Mutating a minibinder against a Buchnera aphidicola lytic exotransglycosylase

The starting design is a 73-residue minibinder that lays a β-sheet and a terminal helix against the peptidoglycan lytic exotransglycosylase of Buchnera aphidicola.

Target sequence, possibly just one domain of the protein: MLIISLIFLTGYNNFIHVEKKLKINYFLNKNIIEKKIHNWKSFIKTSSYKYNVDDKLIKSVIYAESSGNPYAKSNSNAIGLMQIKPSSAGVEIYRLNGKKGQPSIQELYNPKINIDIGTAYISLLQKKNFLVSKTKI

Starting binder sequence: MKATVRASPDGEVELRVDGEVRRFRLDEDDVSVLLFVVDPEGRPRVVFILTREDGEVVVERYDLAAILRRLRR

Here is the predicted structure of the unmutated complex.
């Protein structure tokens, strides 16, 4: 059965389009993202400024990883808003900051700490030639 | 997967994914819009950030799948 799905927007077009044989879905989502992550806006802006990472990218990652749930935990031990693994991105950022060990799971449930570590890691990826393209019309 | 976006100053947006084209229009009051391109399993692959700026639409593209994969390693 072919399922044609439209994700309706709260005033905007959000849709998953399953009709295409490419099995690729698209959606447009501005107000839904803001409602889901509104509680964390100050932490996002602080980390954006601190690490020179576009706050809209930070919001996109939070939405994609946790939908704004600071208590999200994956089966692979990815924790919190940006789904940080203590033993991977967590330990790498600790080492860059001169800290031993890795962040605790409890620390990563803290929205401020989680966003700071996750944004620092995105900044690190950008500095290591992680490709980002920007186009003006 | 190849995903590109073109946008006009009047807010017309053309999303092209592997040769398939979708067209839509931004609302006139949209300041910044996130456009997620997902795979059939619903996993994000690319995000486009469209921002209205001085009578233009600035389009930024991020390989979201690569970012998320690195975060979860």
């Amino acid at each position: 059965m072919l399922i044609i799905s439209l994700i309706f927007l709260t005033g905007y077009n959000n849709f998953i389009h399953v009709e295409k044989k490419l099995k690729i879905n698209y959606f447009l989502n501005k107000n839904i993202i803001e409602k889901k992550i509104h509680n964390w806006k100050s932490f996002i802006k602080t980390s954006s400024y601190k690490y020179n990472v576009d706050d809209k990218l930070i919001k996109s990652v939070i939405y994609a990883e946790s939908s704004g749930n600071p208590y999200a935990k994956s089966n692979s031990n990815a924790i919190g808003l940006m789904q940080i693994k203590p033993s991977s991105a967590g330990v790498e950022i600790y080492r860059l900051n001169g800290k031993k060990g890795q962040p605790s799971i409890q620390e990563l449930y803290n929205p401020k700490i989680n966003i700071d570590i996750g944004t620092a890691y995105i900044s690190l990826l950008q500095k290591k030639n992680f490709l980002v393209s920007k186009t003006k019309i | 997967m190849k995903a590109t976006v073109r946008a006009s100053p009047d807010g017309e947006v053309e999303l092209r994914v592997d040769g398939e084209v979708r067209r839509f229009r931004l609302d006139e009051d949209d300041v910044s819009v996130l456009l997620f391109v997902v795979d059939p399993e619903g996993r994000p692959r690319v995000v486009f950030i469209l921002t209205r700026e001085d009578g233009e639409v600035v389009v930024e593209r991020y390989d979201l799948a690569a970012i998320l994969r690195r975060l979860r390693r």

Binder strand 4 forms backbone hydrogen bonds with target Asn25, Phe27 and Asn29, and strand 6 does the same with target Ser133 and Thr135. The binder's helix rests on target helices near Leu57, Glu65 and Tyr121. All structures and binding outcomes here come from computation, not from experiment. Each mutant is made from, and compared with, the best design so far, called the reference.

1. What do I49N, E56Y and V58G do together? They are expected to reduce affinity. On binder strand 5, Asn49 still meets target Lys56. On strand 6, Gly58 loses the valine's contact with target Lys136, which Tyr56 takes up. Glycine may loosen the strand, though its effect is not isolated. The starting design remains the reference.

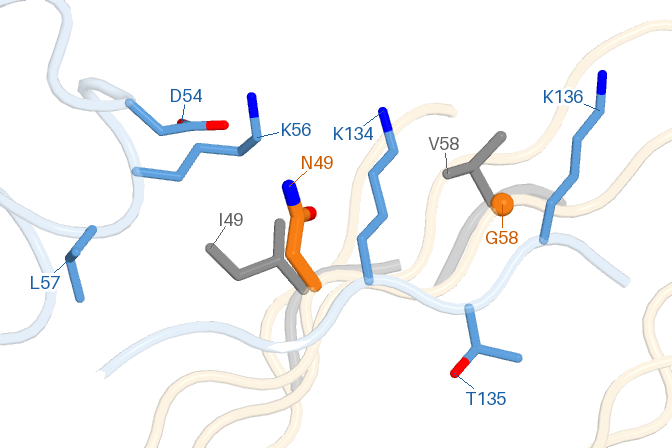
I49N and V58G near target Lys56 and Lys136, with old side chains gray, new ones orange and target residues blue. Throughout, dashed lines are the polar contacts of just the one model drawn; a bond that most other predictions lack is treated as absent in the text.

2. How does a mutant with E20W, D30W and I49Y fare? It is predicted to be severely damaging, and no reliable bound structure emerges. In the reference, binder loop residue Asp30 forms a salt bridge with target Lys30, Ile49 lies against target Lys56, and Glu20 has no lasting contact. Lost charge pairing or added bulk could be responsible.

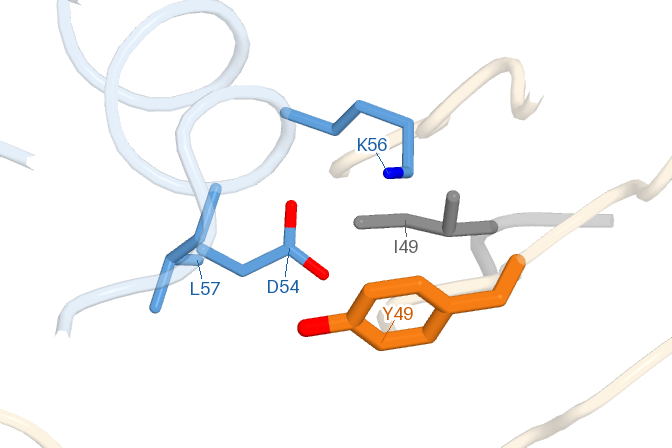
I49Y, overlaid on the reference pose, near target Asp54, Lys56 and Leu57.

3. What follows from V33E, L34V and P40D? The set is expected to reduce affinity greatly, leaving the binder's placement uncertain. Binder Val33 and Leu34, on strand 4, originally touch target Leu28 and Ile33, while loop residue Pro40 meets target Lys23. A carboxylate may suit the nonpolar Leu28 poorly, but any of the three could contribute.

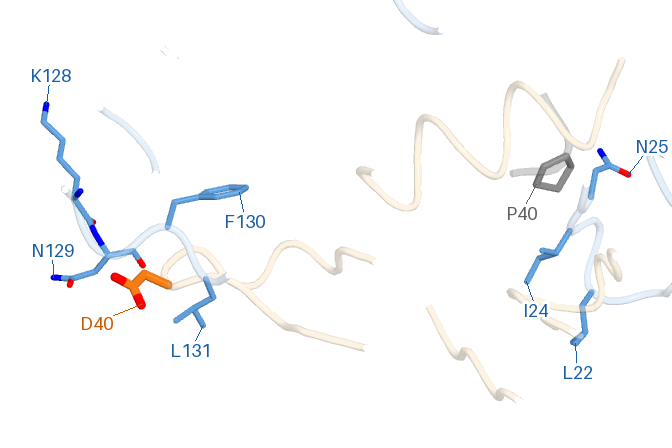
P40D, overlaid on the reference pose, near target Leu22, Ile24 and Asn25.

4. Do V17M, E20Q and V38P help or hurt? They are predicted to be highly damaging, with no dependable model of the complex. In the reference, binder Val17 on strand 2 contacts target Ile24 and Tyr26, and Val38 pairs its backbone with target Asn25. Proline lacks an amide hydrogen and may distort strand 4 as a whole.

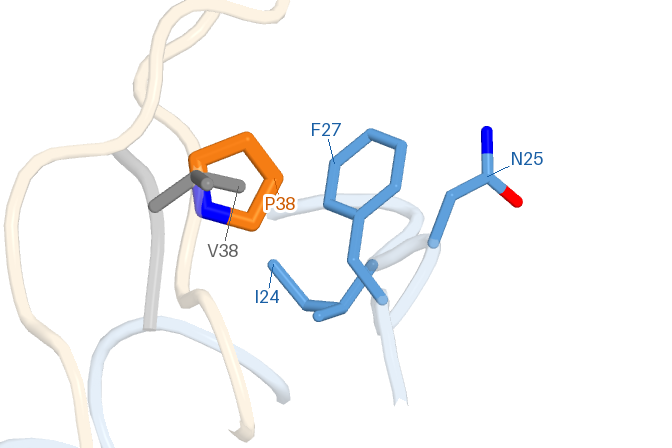
V38P beside target Ile24, Asn25 and Phe27.

5. What about E20N, L35Y and I49D? These are expected to reduce affinity sharply, and the new contacts cannot be assigned. Binder Leu35, on strand 4, normally rests on target Phe27. Asp49 might seem a natural partner for target Lys56, but it removes nonpolar surface and favors strands less than isoleucine, a possible part of the loss.

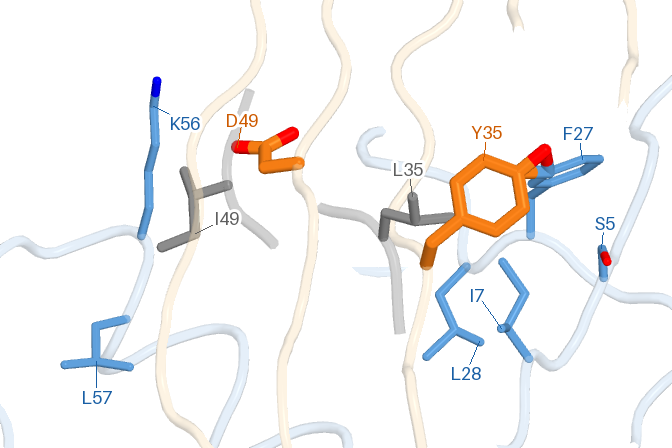
L35Y and I49D near target Phe27, Leu28 and Lys56.

6. How does R72W, in the binder's helix, affect binding? It is expected to reduce affinity. Tryptophan keeps the backbone hydrogen bond to target Lys85, but replaces the salt bridge to target Glu65 with a hydrogen bond and packing. The binder shifts, and its Ile67 and Leu68 leave target Ile122 and Ala64, respectively. The charge pair probably helps seat the helix.

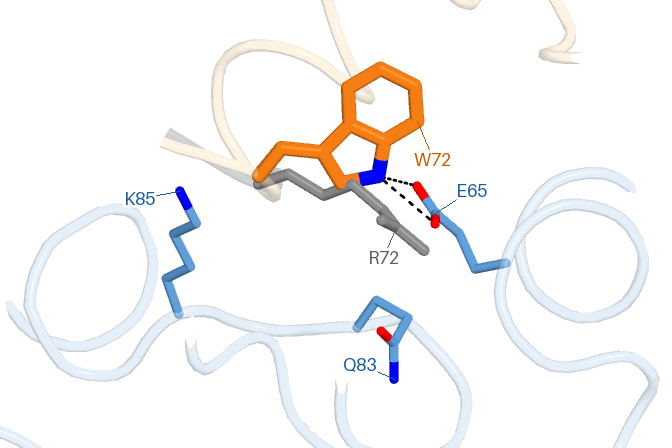
R72W beside target Glu65, Gln83 and Lys85.

7. What is the effect of I49V, E56L and D63Y? The combination is predicted to be very damaging and yields no trustworthy placement. Valine only shortens the binder side chain facing target Lys56. On strand 6, Glu56 originally just grazes target Ile137, and Asp63 has no consistent partner. These contacts do not explain so large a loss.

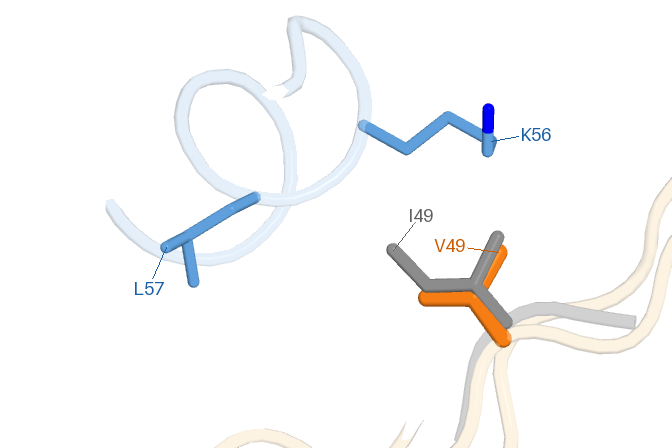
I49V beside target Lys56 and Leu57.

8. What happens with R72V alone? It is expected to reduce affinity drastically, and the bound arrangement becomes uncertain. Valine cannot reproduce the arginine's salt bridge to target Glu65, or even tryptophan's side-chain hydrogen bond. That, with its weak preference for helices, may explain the larger penalty.

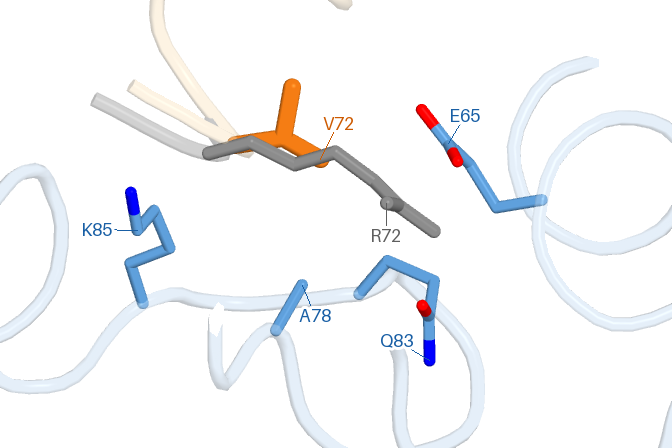
R72V near target Glu65, Ala78, Gln83 and Lys85.

9. Does D39L, at the end of binder strand 4, make a difference? It is predicted to be severely damaging, with no credible docked structure. Asp39 only brushes target Lys23 and Asn25, so direct contacts offer little explanation. It might instead support the following binder loop or complement nearby positive charge.

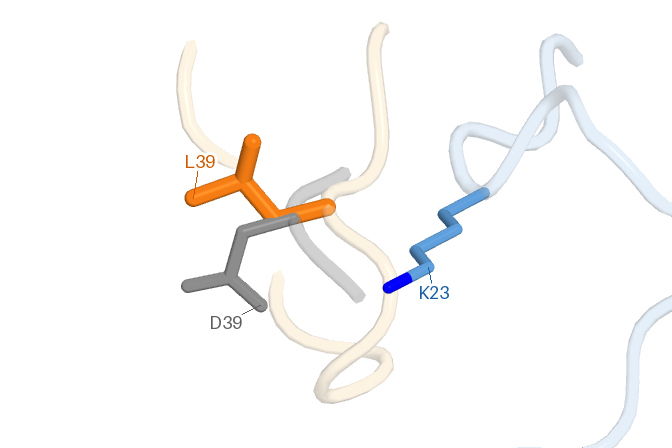
D39L near target Lys23.

10. How do E60I, Y62F and L71K compare with the reference? They are expected to reduce affinity greatly, and their contacts are unresolved. On strand 6, binder Glu60 originally pairs with target Lys134, and Tyr62 contacts target Leu57 and Val132. Helix residue Leu71 lies against target Tyr121, where burying a lysine could be costly, though the cause is not isolated.

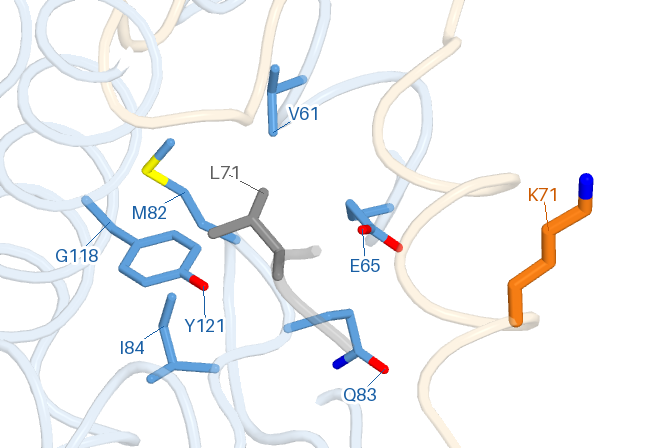
L71K, overlaid on the reference pose, near target Val61, Ile84 and Tyr121.

11. What does the charge reversal E60R do? It is expected to enhance affinity. Binder Glu60 forms a salt bridge with target Lys134 but sits near the negative target Asp54. Arg60 removes that repulsion and still contacts Lys134, despite their shared charge. Binder Ser32 and Ile49 also gain contacts with target Lys56 and Leu57. Together these changes may outweigh the lost bridge. This mutant becomes the reference.

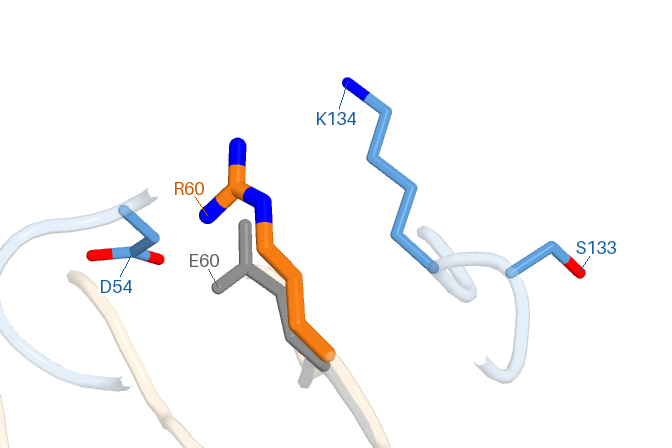
E60R near target Asp54, Ser133 and Lys134.

12. How does L64Y fare in the binder's helix? It is predicted to be highly damaging, and the binder cannot be placed reliably. Leu64 makes only glancing contact with target Val61 and Ala64. A larger ring may not fit there without disturbing neighboring contacts.

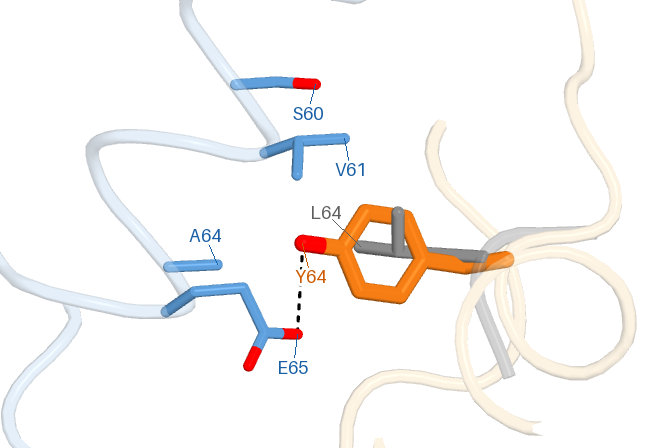
L64Y near target Ser60, Val61 and Ala64.

13. What comes of D30E, V31D and V38N? They are predicted to be advantageous. Binder Glu30 touches target Lys30 without the earlier salt bridge, and Asp31, like the valine, has no stable partner. Asn38 gives up packing and a backbone bond with target Asn25. Meanwhile, binder Arg22 gains a salt bridge to target Glu19 and contact with target Leu22, which may compensate. All three mutations join E60R in the reference.

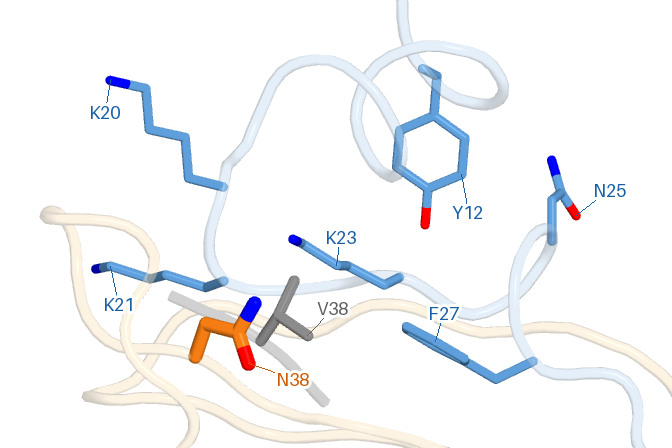
V38N near target Lys23, Asn25 and Phe27.

14. Do V47A, L64F and L71Y help or hurt? They are expected to reduce affinity steeply, leaving no dependable bound model. Alanine trims the strand 5 side chain that meets target Ser60, while rings replace helix leucines near target Val61 and Tyr121. Crowding at binder position 64 would agree with L64Y, but remains an inference.

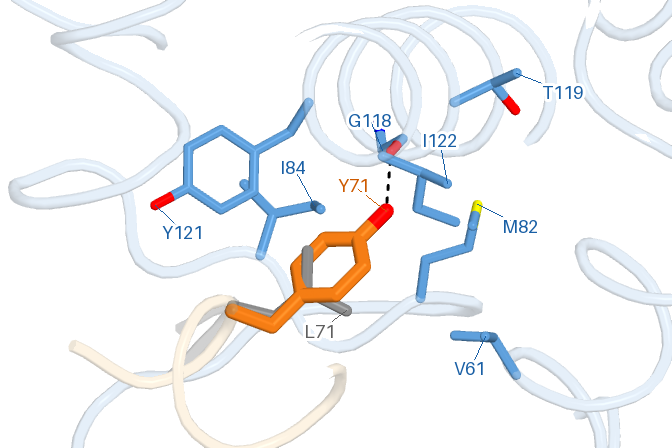
L71Y near target Val61, Ile84, Tyr121 and Ile122.

15. What do F36L, P40I and Y62F bring? The mutant is predicted to be damaging. Binder Phe36, on strand 4, spans target Phe27, Ile33, Ser60 and Tyr63. Leucine retains only Tyr63, adding a backbone bond to target Tyr26. Binder Ile40 reaches target Leu22 and Phe62 preserves the tyrosine's contacts, but Arg22 loses its recent gains. The missing ring at position 36 is a plausible contributor.

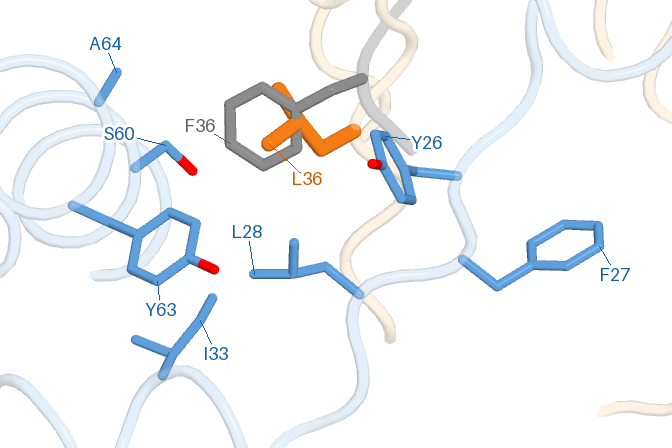
F36L among target Phe27, Ile33, Ser60 and Tyr63.

16. How does binding respond to V37D, R60Q and Y62M? The trio is expected to reduce affinity greatly, and the complex is too uncertain to read. In the reference, binder Arg60 meets target Lys134, and Tyr62 meets target Leu57 and Val132. Binder Val37 has no regular target partner, so aspartate there might act by destabilizing strand 4.

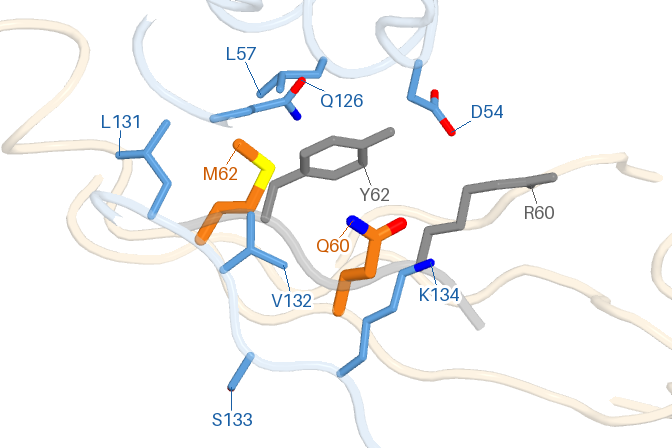
Y62M and R60Q near target Asp54, Leu57, Val132 and Lys134.

17. What results from R22V, V58W and L64Y? They are predicted to be severely damaging. Binder Val22 touches target Tyr26 but loses the salt bridge to target Glu19. Trp58 spreads over target Lys134 to Lys136, and Tyr64 packs along the target helix, hydrogen bonding to Ser60 and Val61. However, binder Glu30, Val47 and Leu68 lose contacts, suggesting that the bulky rings gain their partners at others' expense.

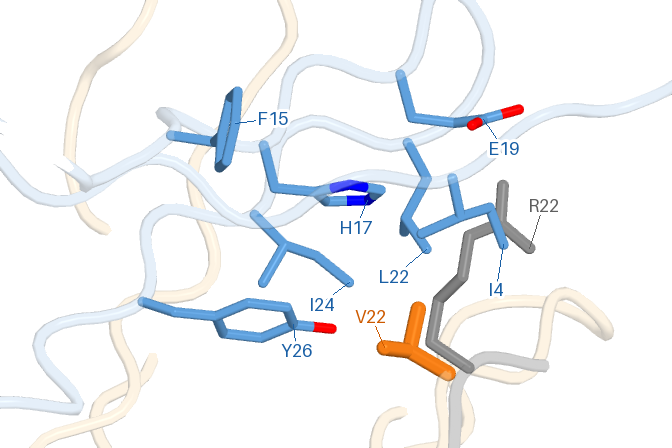
R22V near target Glu19, Leu22 and Tyr26.

18. What is the effect of S32A, V33L and L68A? They are expected to enhance affinity. Binder Ala32 stays against target Lys56, while Leu33 and Ala68 only skim target Leu28 and Glu65. Binder Thr51, Tyr62 and Ile67 gain contacts with target Lys56, Leu131 and Val61, respectively, although Ile67 leaves target Leu57 and Arg22 leaves target Glu19 and Leu22. A smaller residue 68 may let the helix settle differently, but no mutation can be credited alone. All three are kept.

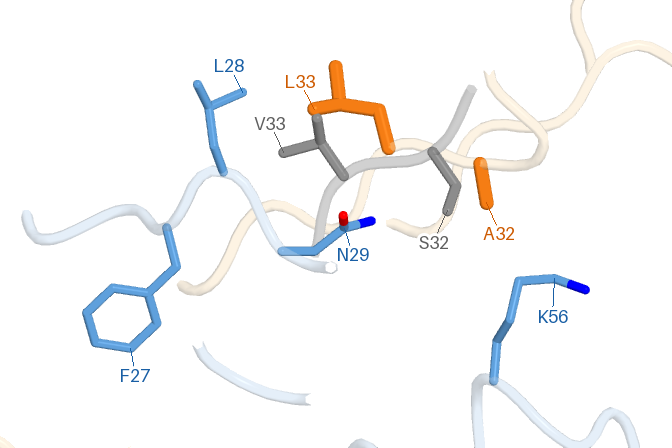
S32A and V33L near target Leu28, Asn29 and Lys56.

The best design overall is mutant 18, carrying D30E, V31D, S32A, V33L, V38N, E60R and L68A. Together these are expected to enhance affinity greatly over the start, and the interface is modelled with confidence.

Final binder sequence: MKATVRASPDGEVELRVDGEVRRFRLDEDEDALLLFVNDPEGRPRVVFILTREDGEVVVRRYDLAAIARRLRR

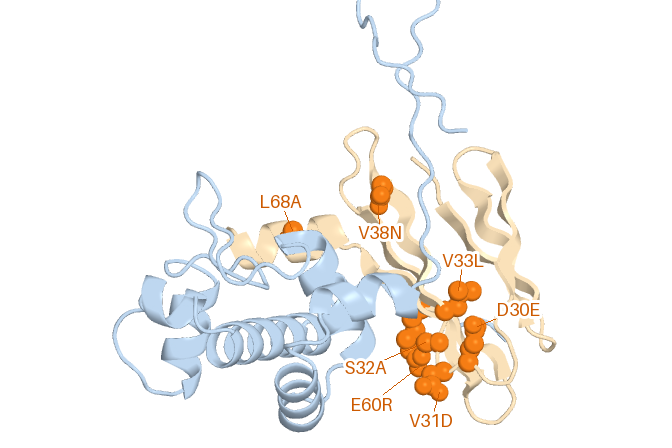
The final complex, with the target pale blue, the binder pale orange and side chains that differ from the start as orange spheres.

Against this target, the predictions favor a nonpolar center with polar anchors around it. In the binder, aromatic Phe36 spans target Phe27, Ile33 and Tyr63, while Ile49 and Tyr62 cover target Leu57. Aliphatic Ile67 and Leu71 meet target Val61 and Tyr121, and the strand 6 backbone pairs with target Ser133 and Thr135. An acidic binder residue 30 complements target Lys30. Single mutations give the clearest preferences: arginine at 72 facing target Glu65, arginine over glutamate at 60 near target Asp54, and aspartate over leucine at 39.

The predictions also disfavor tyrosine in place of binder Leu64. With less certainty, since the mutations come in groups, they favor alanine at 68 and argue against replacing Ile49 or Leu71, shrinking Phe36, or putting proline or glycine into the contacting strands.